# Substitutions in a minibinder against an oomycete acid phosphatase

The target was an acid phosphatase from Oomycota. Its binding site consisted mostly of loops, with a helix along one edge, and was engaged by a 63-residue helical minibinder. All structures and binding effects described here were computed, and none was measured.

Target sequence: MNVLFVCTSNTCRSPVAELFAVEWLKRRLGLSRAQQEEKGIRIHSAAITDAFDREGSPASAHAVSVMHQYNIDLSLHRSRLLTEQMCAEADYIVCVSMGHRDKVRELYPNIRTMKATLCTFERDVPDPWHMDYETYTENVAMMEEVVRDFMEKTFTTE

Starting binder: QEPSLKRIKDFMKKSGYSKKAFKEFDKLLKKAEKKGFKEGKGYDDPSSPEYLFYYKLRKLLFG

Predicted complex (target, then binder):
């Protein structure tokens, strides 16, 4: 199972989604991230463009600080640019908004012949880019909710 | 590091954005330049013309 979260710059929304999904799997399966990967479960994230924040950028300092309140360390994250190879390997490409989904489809039209489900969360997640700490707190709380809902629907098939 | 107008325009071309979207880009840039926008000046101040331009542009591109 390969899940790829996509946002604009991969400095807040998608790396937050990645780490919440990893945490959900830890709680559900009792597996560390390394053990998840040994079992073929890969959760990762990417930027749709490097035009606003260059590839290799750290997560936003506000996002790192807010995630610390959830006992999750985002400080080691470095942004990655989305590639066609990532799309080809994914089972789910989860975009933070319908606009992002539509652009991914336009950038990588061959996705329709790939195995991936190109989708969004139940709600579009607002762009917190360079806003204040309170905005990031609200954004991360919303992200926790929409990621939990996605993971429950995707992995809970009993 | 810094947003790049060139990289943004290149992304818009690669992603198939319409002539209307490019016209809106130019309109946003002209409005920002009237308020003192300069590429490379920095954008950390949320009230700056730099921040407002880049945020509105991200909104134009992704909704």
């Amino acid at each position: 199972m390969n899940v790829l979260f996509v946002c604009t710059s991969n400095t807040c929304r998608s790396p937050v989604a990645e780490l919440f999904a990893v945490e959900w799997l830890k709680r559900r399966l009792g597996l560390s991230r390394a053990q998840q990967e040994e079992k073929g479960i890969r959760i990762h994230s990417a930027a749709i463009t490097d035009a606003f924040d260059r590839e290799g950028s750290p997560a936003s300092a506000h996002a790192v600080s807010v995630m610390h309140q959830y006992n999750i360390d985002l400080s080691l994250h470095r942004s990655r640019l989305l590639t066609e190879q990532m799309c080809a390997e994914a089972d789910y490409i989860v975009c933070v908004s319908m606009g992002h989904r539509d652009k991914v489809r336009e950038l990588y039209p061959n996705i329709r012949t790939m195995k991936a489900t190109l989708c969004t969360f139940e709600r579009d997640v607002p762009d917190p880019w360079h806003m204040d700490y309170e905005t990031y707190t609200e954004n991360v709380a919303m992200m926790e909710e929409v990621v939990r809902d996605f993971m429950e629907k995707t992995f809970t098939t009993e | 590091q810094e947003p790049s107008l060139k990289r943004i325009k290149d992304f818009m071309k690669k992603s198939g954005y319409s002539k209307k979207a490019f016209k809106e880009f130019d309109k946003l840039l002209k409005k920002a330049e009237k308020k003192g926008f300069k590429e490379g000046k920095g954008y950390d101040d949320p009230s700056s013309p730099e921040y407002l331009f880049y945020y509105k542009l991200r909104k134009l591109l992704f909704g």

The binder used mainly helices 1 and 3, which faced a mix of hydrophobic and charged target residues. Each trial made one substitution in the template, meaning the best design up to that point.

## Trial 1: S15Q

Binder Ser15, in helix 1, rested against target Leu107. With S15Q, the binder was predicted to hold the target far less firmly, so the starting design remained the template. Glutamine still touched Leu107, but the neighbouring binder Lys14 no longer did. The longer side chain may have crowded a close approach between the two proteins.

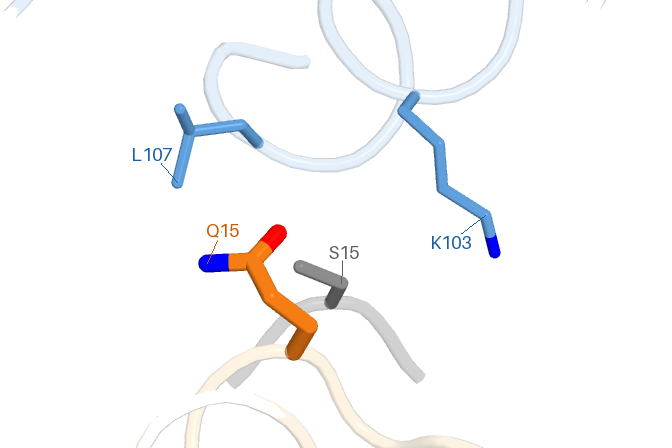
S15Q, with the old side chain in gray, the new one in orange, and target Lys103 and Leu107 in blue. Here and below, any dashes link polar atoms that lie close in one sampled model; the text counts only contacts that most of the models share.

## Trial 2: F11L

One turn earlier in helix 1, binder Phe11 contacted target Ile48, Thr49 and Leu107. In the prediction, the F11L variant looked like a worse binder than the template and was dropped. Leucine kept Thr49 and Leu107 but lost Ile48, probably because it was too short to span the patch. A new salt bridge from binder Arg7 to target Asp50 did not make up the difference.

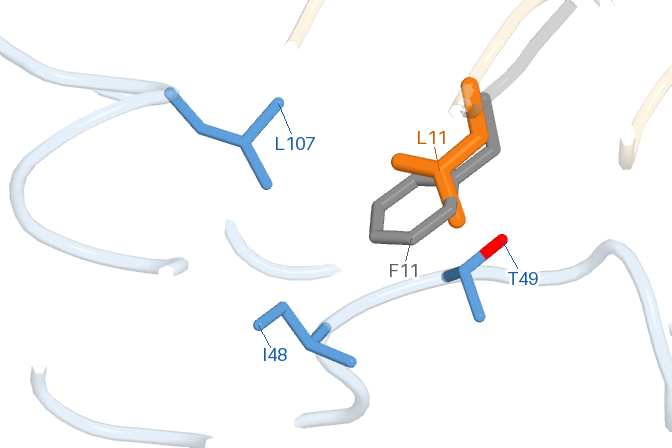
F11L beside target Ile48, Thr49 and Leu107.

## Trial 3: S15A

This substitution removed the hydroxyl from binder Ser15, next to target Leu107. For the S15A variant, predicted binding improved, and it became the template. Alanine kept the Leu107 contact, and a small nonpolar group likely suited that leucine better than a hydroxyl did. Binder Lys14 lost Leu107 here too, so that loss alone was unlikely to explain the S15Q result.

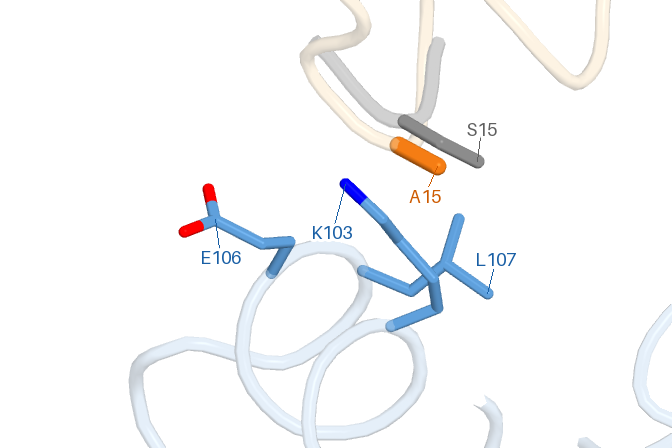
S15A with target Lys103, Glu106 and Leu107.

## Trial 4: R58D

Binder Arg58, in helix 3, formed salt bridges with target Asp53 and Asp127, hydrogen-bonded to Ser9, and lay against Thr8, Phe52 and Trp129. It also sat near the target's positively charged Arg13. R58D was predicted to be strongly affinity-lowering and was rejected.

Aspartate made none of those contacts and put a negative charge near target Asp127. Binder Tyr51 also lost its hold on target Trp129. Shortening the side chain and reversing its charge probably both hurt, though this substitution could not separate the effects.

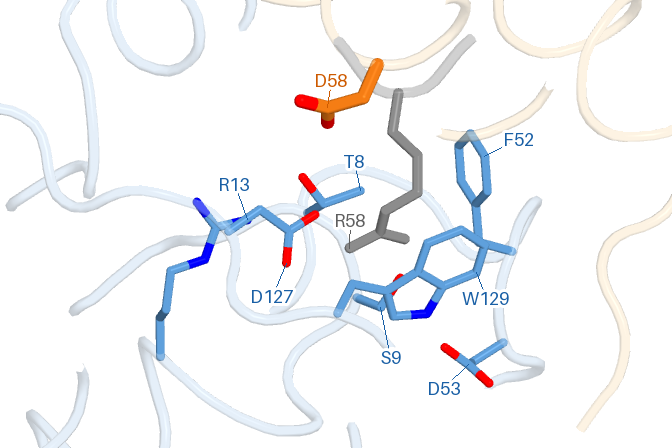
R58D among target Thr8, Ser9, Arg13, Phe52, Asp53, Asp127 and Trp129.

## Trial 5: Y43R

Tyr43, in a binder loop, leaned on target Trp129 and His130. In this binder, Y43R did not appreciably alter predicted binding and was not kept. Arginine retained both contacts and hydrogen-bonded to His130, as did binder Asp44. However, binder Tyr51 and Tyr55 lost their hydrogen bonds to the target backbone, so gains and losses may have cancelled.

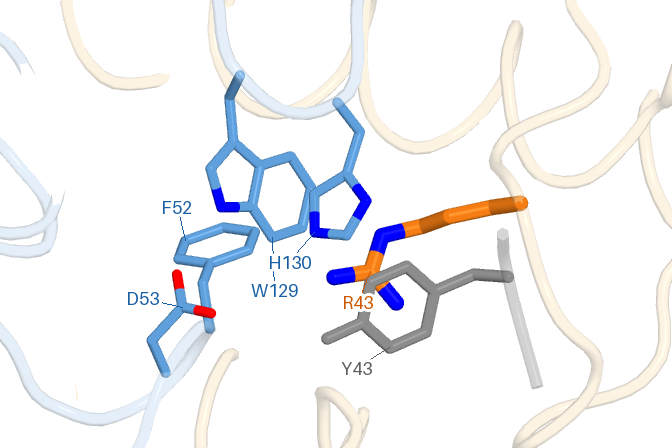
Y43R with target Phe52, Asp53, Trp129 and His130.

## Trial 6: L61M

Binder Leu61, near the end of helix 3, touched target Phe52. With L61M, the modelled binder held the target about as firmly, and the template stood. Methionine met the same ring with no other contact changes, suggesting that either hydrophobic side chain could do the job.

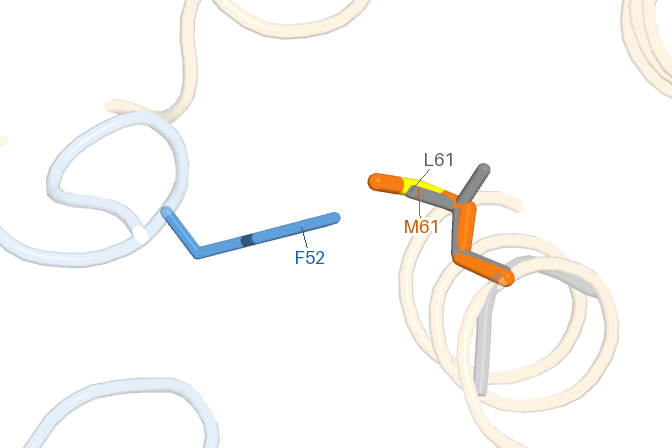
L61M next to target Phe52.

## Trial 7: K6E

Binder Lys6, in helix 1, had no consistent contact with the target. The K6E variant looked like neither a better nor a worse binder in the prediction, and lysine stayed. Glutamate did not engage the target either, which probably explained why the charge reversal mattered so little.

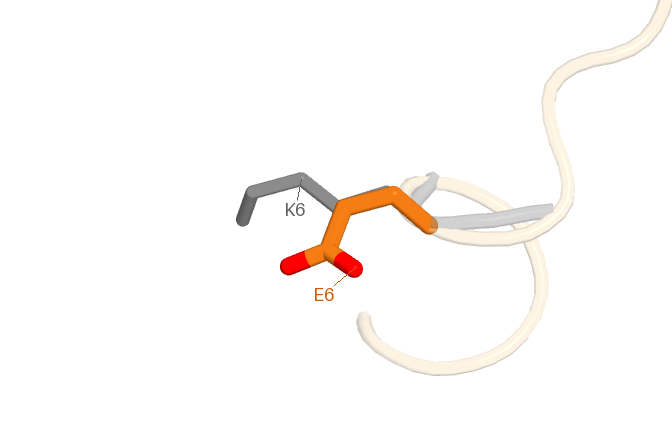
K6E, with no target residue near enough to be drawn.

## Trial 8: Y51F

Binder Tyr51, in helix 3, contacted target Trp129 and His130 and hydrogen-bonded to the Trp129 backbone. For the Y51F variant, computed binding persisted essentially unchanged, so the template was retained. Phenylalanine, lacking the hydroxyl, kept only the His130 contact. The hydrogen bond apparently contributed little overall, as can happen when water is an equally good partner.

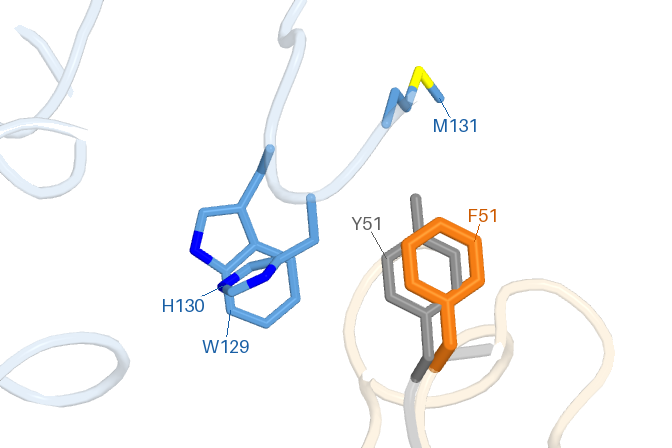
Y51F with target Trp129, His130 and Met131.

## Trial 9: F11L

F11L was tried again, now on the template carrying S15A, where binder Phe11 still touched target Ile48, Thr49 and Leu107. The variant was predicted to be affinity-lowering and was discarded. Leucine again missed Ile48, supporting the idea that this position needed more reach.

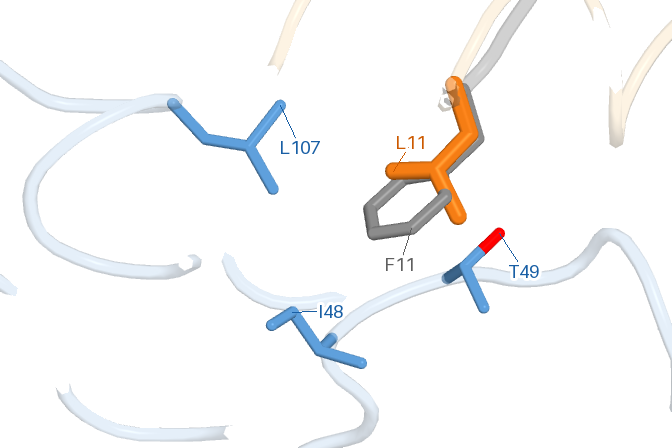
F11L shown against target Ile48, Thr49 and Leu107.

## Trial 10: F11Y

This substitution added a hydroxyl to the ring of binder Phe11, on the same target patch. In this binder, F11Y reduced predicted binding, and phenylalanine stayed. Tyrosine touched target Thr49 and Leu107 but not Ile48. An aromatic ring alone was apparently insufficient, perhaps because the polar tip kept it from settling against the isoleucine.

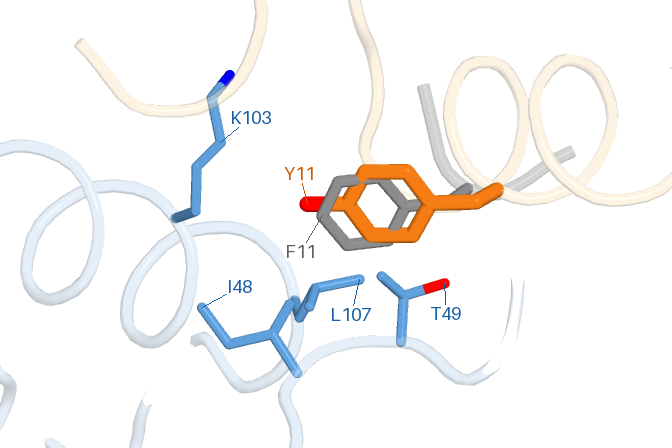
F11Y with target Ile48, Thr49, Lys103 and Leu107.

## Trial 11: L57M

Binder Leu57, in helix 3, sat against target Phe52. With L57M, the binder was predicted to hold the target more firmly, and the template became S15A+L57M.

Methionine kept the Phe52 contact. Elsewhere, binder Pro3 reached target Trp129 and binder Phe62 reached target Thr49, while binder Phe11 and Ala15 eased off target Leu107. The flexible, unbranched side chain may have let the interface settle differently, but the contacts gave no clear explanation.

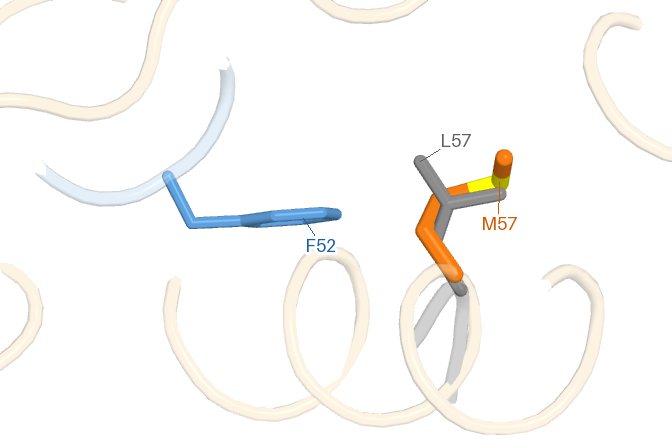
L57M next to target Phe52.

## Trial 12: A15F

Binder Ala15 now only grazed target Lys103, Glu106 and Leu107. The modelled A15F variant looked like a far worse binder than the template and was rejected. Phenylalanine did make contact with Leu107, so the contacts alone did not account for the drop. Taken with S15Q, the result suggested that this position had little room for a large side chain, whether polar or hydrophobic.

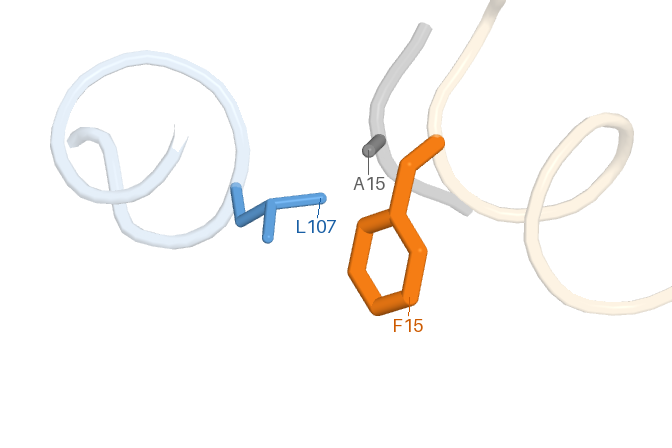
A15F beside target Leu107.

## Trial 13: F11H

In the current template, binder Phe11 lay against target Ile48 and Thr49. For the F11H variant, predicted binding deteriorated, and the template was unchanged. Histidine touched target Thr49 and Leu107 and added a hydrogen bond to Thr49, but lost Ile48 just as leucine and tyrosine had. Hydrophobic contact with Ile48 therefore seemed more valuable than the new polar interaction.

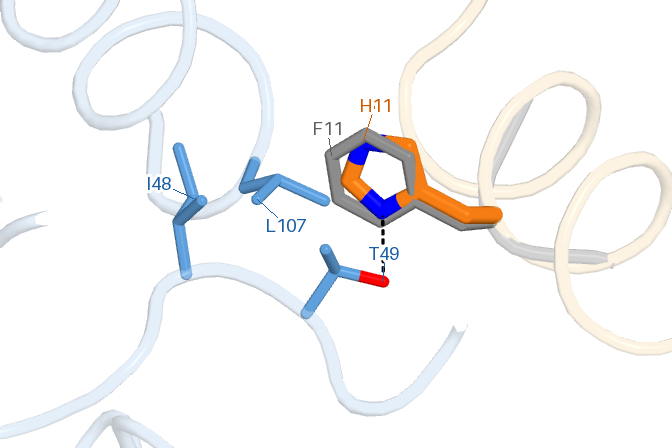
F11H with target Ile48, Thr49 and Leu107.

## Trial 14: Y55R

Binder Tyr55, in helix 3, touched target Asp127 and Met131 and hydrogen-bonded to the Asp127 backbone. Y55R was predicted to be affinity-enhancing and joined the template.

Arginine preserved the backbone bond and the Met131 contact, while adding a salt bridge to Asp127 and a hydrogen bond to the backbone of target Trp129. Binder Asp44 also bonded to target His130. In exchange, binder Tyr51 lost target Trp129, and binder Arg58 lost its salt bridge to target Asp53. Better charge pairing around Asp127 probably outweighed those losses.

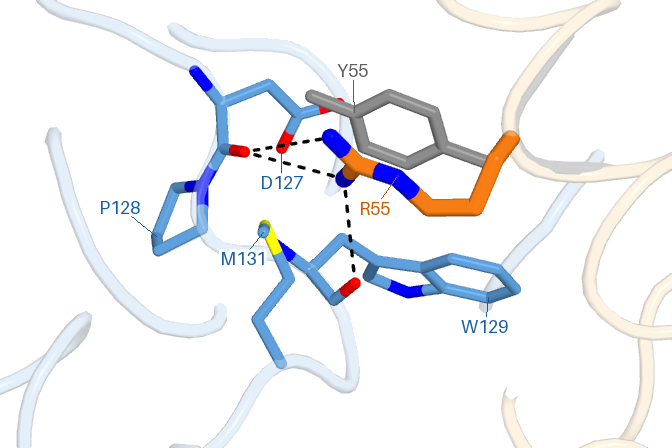
Y55R with target Asp127, Pro128, Trp129 and Met131.

## Trial 15: G16M

Binder Gly16, in the loop after helix 1, only brushed target Glu106. In this binder, G16M left predicted binding about the same and was not adopted. Methionine's contact with Glu106 was similarly marginal, so the added side chain apparently found no useful surface.

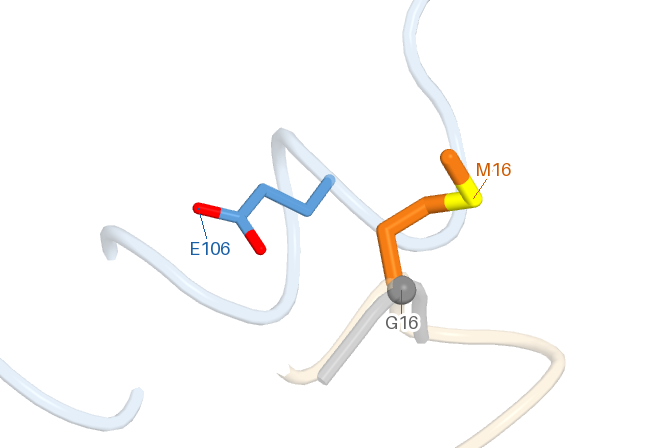
G16M near target Glu106.

## Trial 16: I8L

Binder Ile8, in helix 1, contacted target Ala51 and Phe52. With I8L, the binder was expected to hold the target about as firmly, and isoleucine stayed. Leucine kept both partners, although some contacts shifted elsewhere, including loss of the bond from binder Asp44 to target His130. The two isomers seemed to cover this spot equally well.

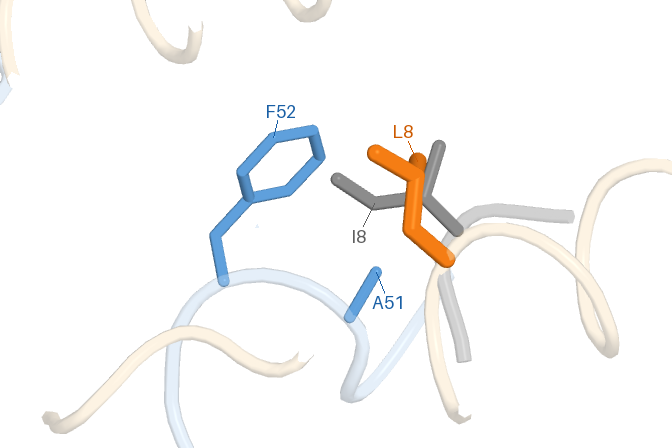
I8L beside target Ala51 and Phe52.

## The final design: S15A+Y55R+L57M

The best design overall was S15A+Y55R+L57M. It was predicted to bind far better than the starting design, and its interface was modelled with confidence.

Final binder: QEPSLKRIKDFMKKAGYSKKAFKEFDKLLKKAEKKGFKEGKGYDDPSSPEYLFYRKMRKLLFG

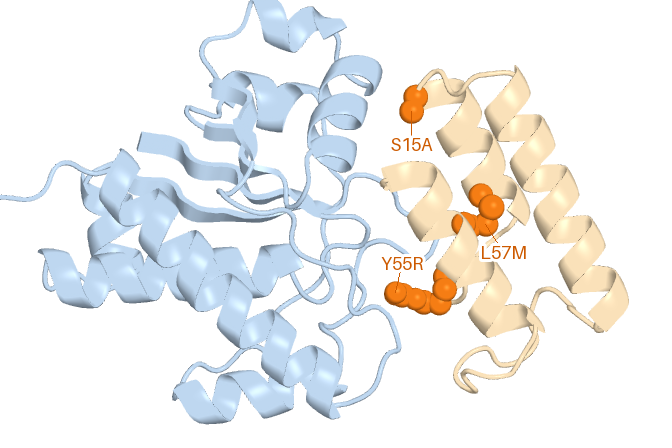
The whole final complex, with the target in pale blue, the binder in pale orange, and the side chains changed by S15A+Y55R+L57M as orange spheres.

## What this target wants from a binder

The predictions favored long, positively charged side chains facing target Asp127. Arginines at binder positions 55 and 58 both paired with it, and Arg58 also reached target Thr8, Ser9, Phe52 and Trp129. Aspartate at 58 was strongly disfavored.

On helix 1, they favored phenylalanine at binder position 11, the only residue tried there that reached target Ile48. Leucine, tyrosine and histidine all fared worse. Binder position 15, opposite target Leu107, did best with small, nonpolar alanine, and the bulkier glutamine and phenylalanine were the residues to avoid.

Around target Phe52, the favored design had hydrophobic side chains at binder positions 8, 57 and 61. Methionine was preferred to leucine at 57, whereas the conservative swaps at 8 and 61 were neutral. The substitutions tried at binder positions 6, 16, 43 and 51 also made little predicted difference. Overall, the predictions rewarded matching size and charge to each patch of the target, and an extra contact or hydrogen bond did not reliably help on its own.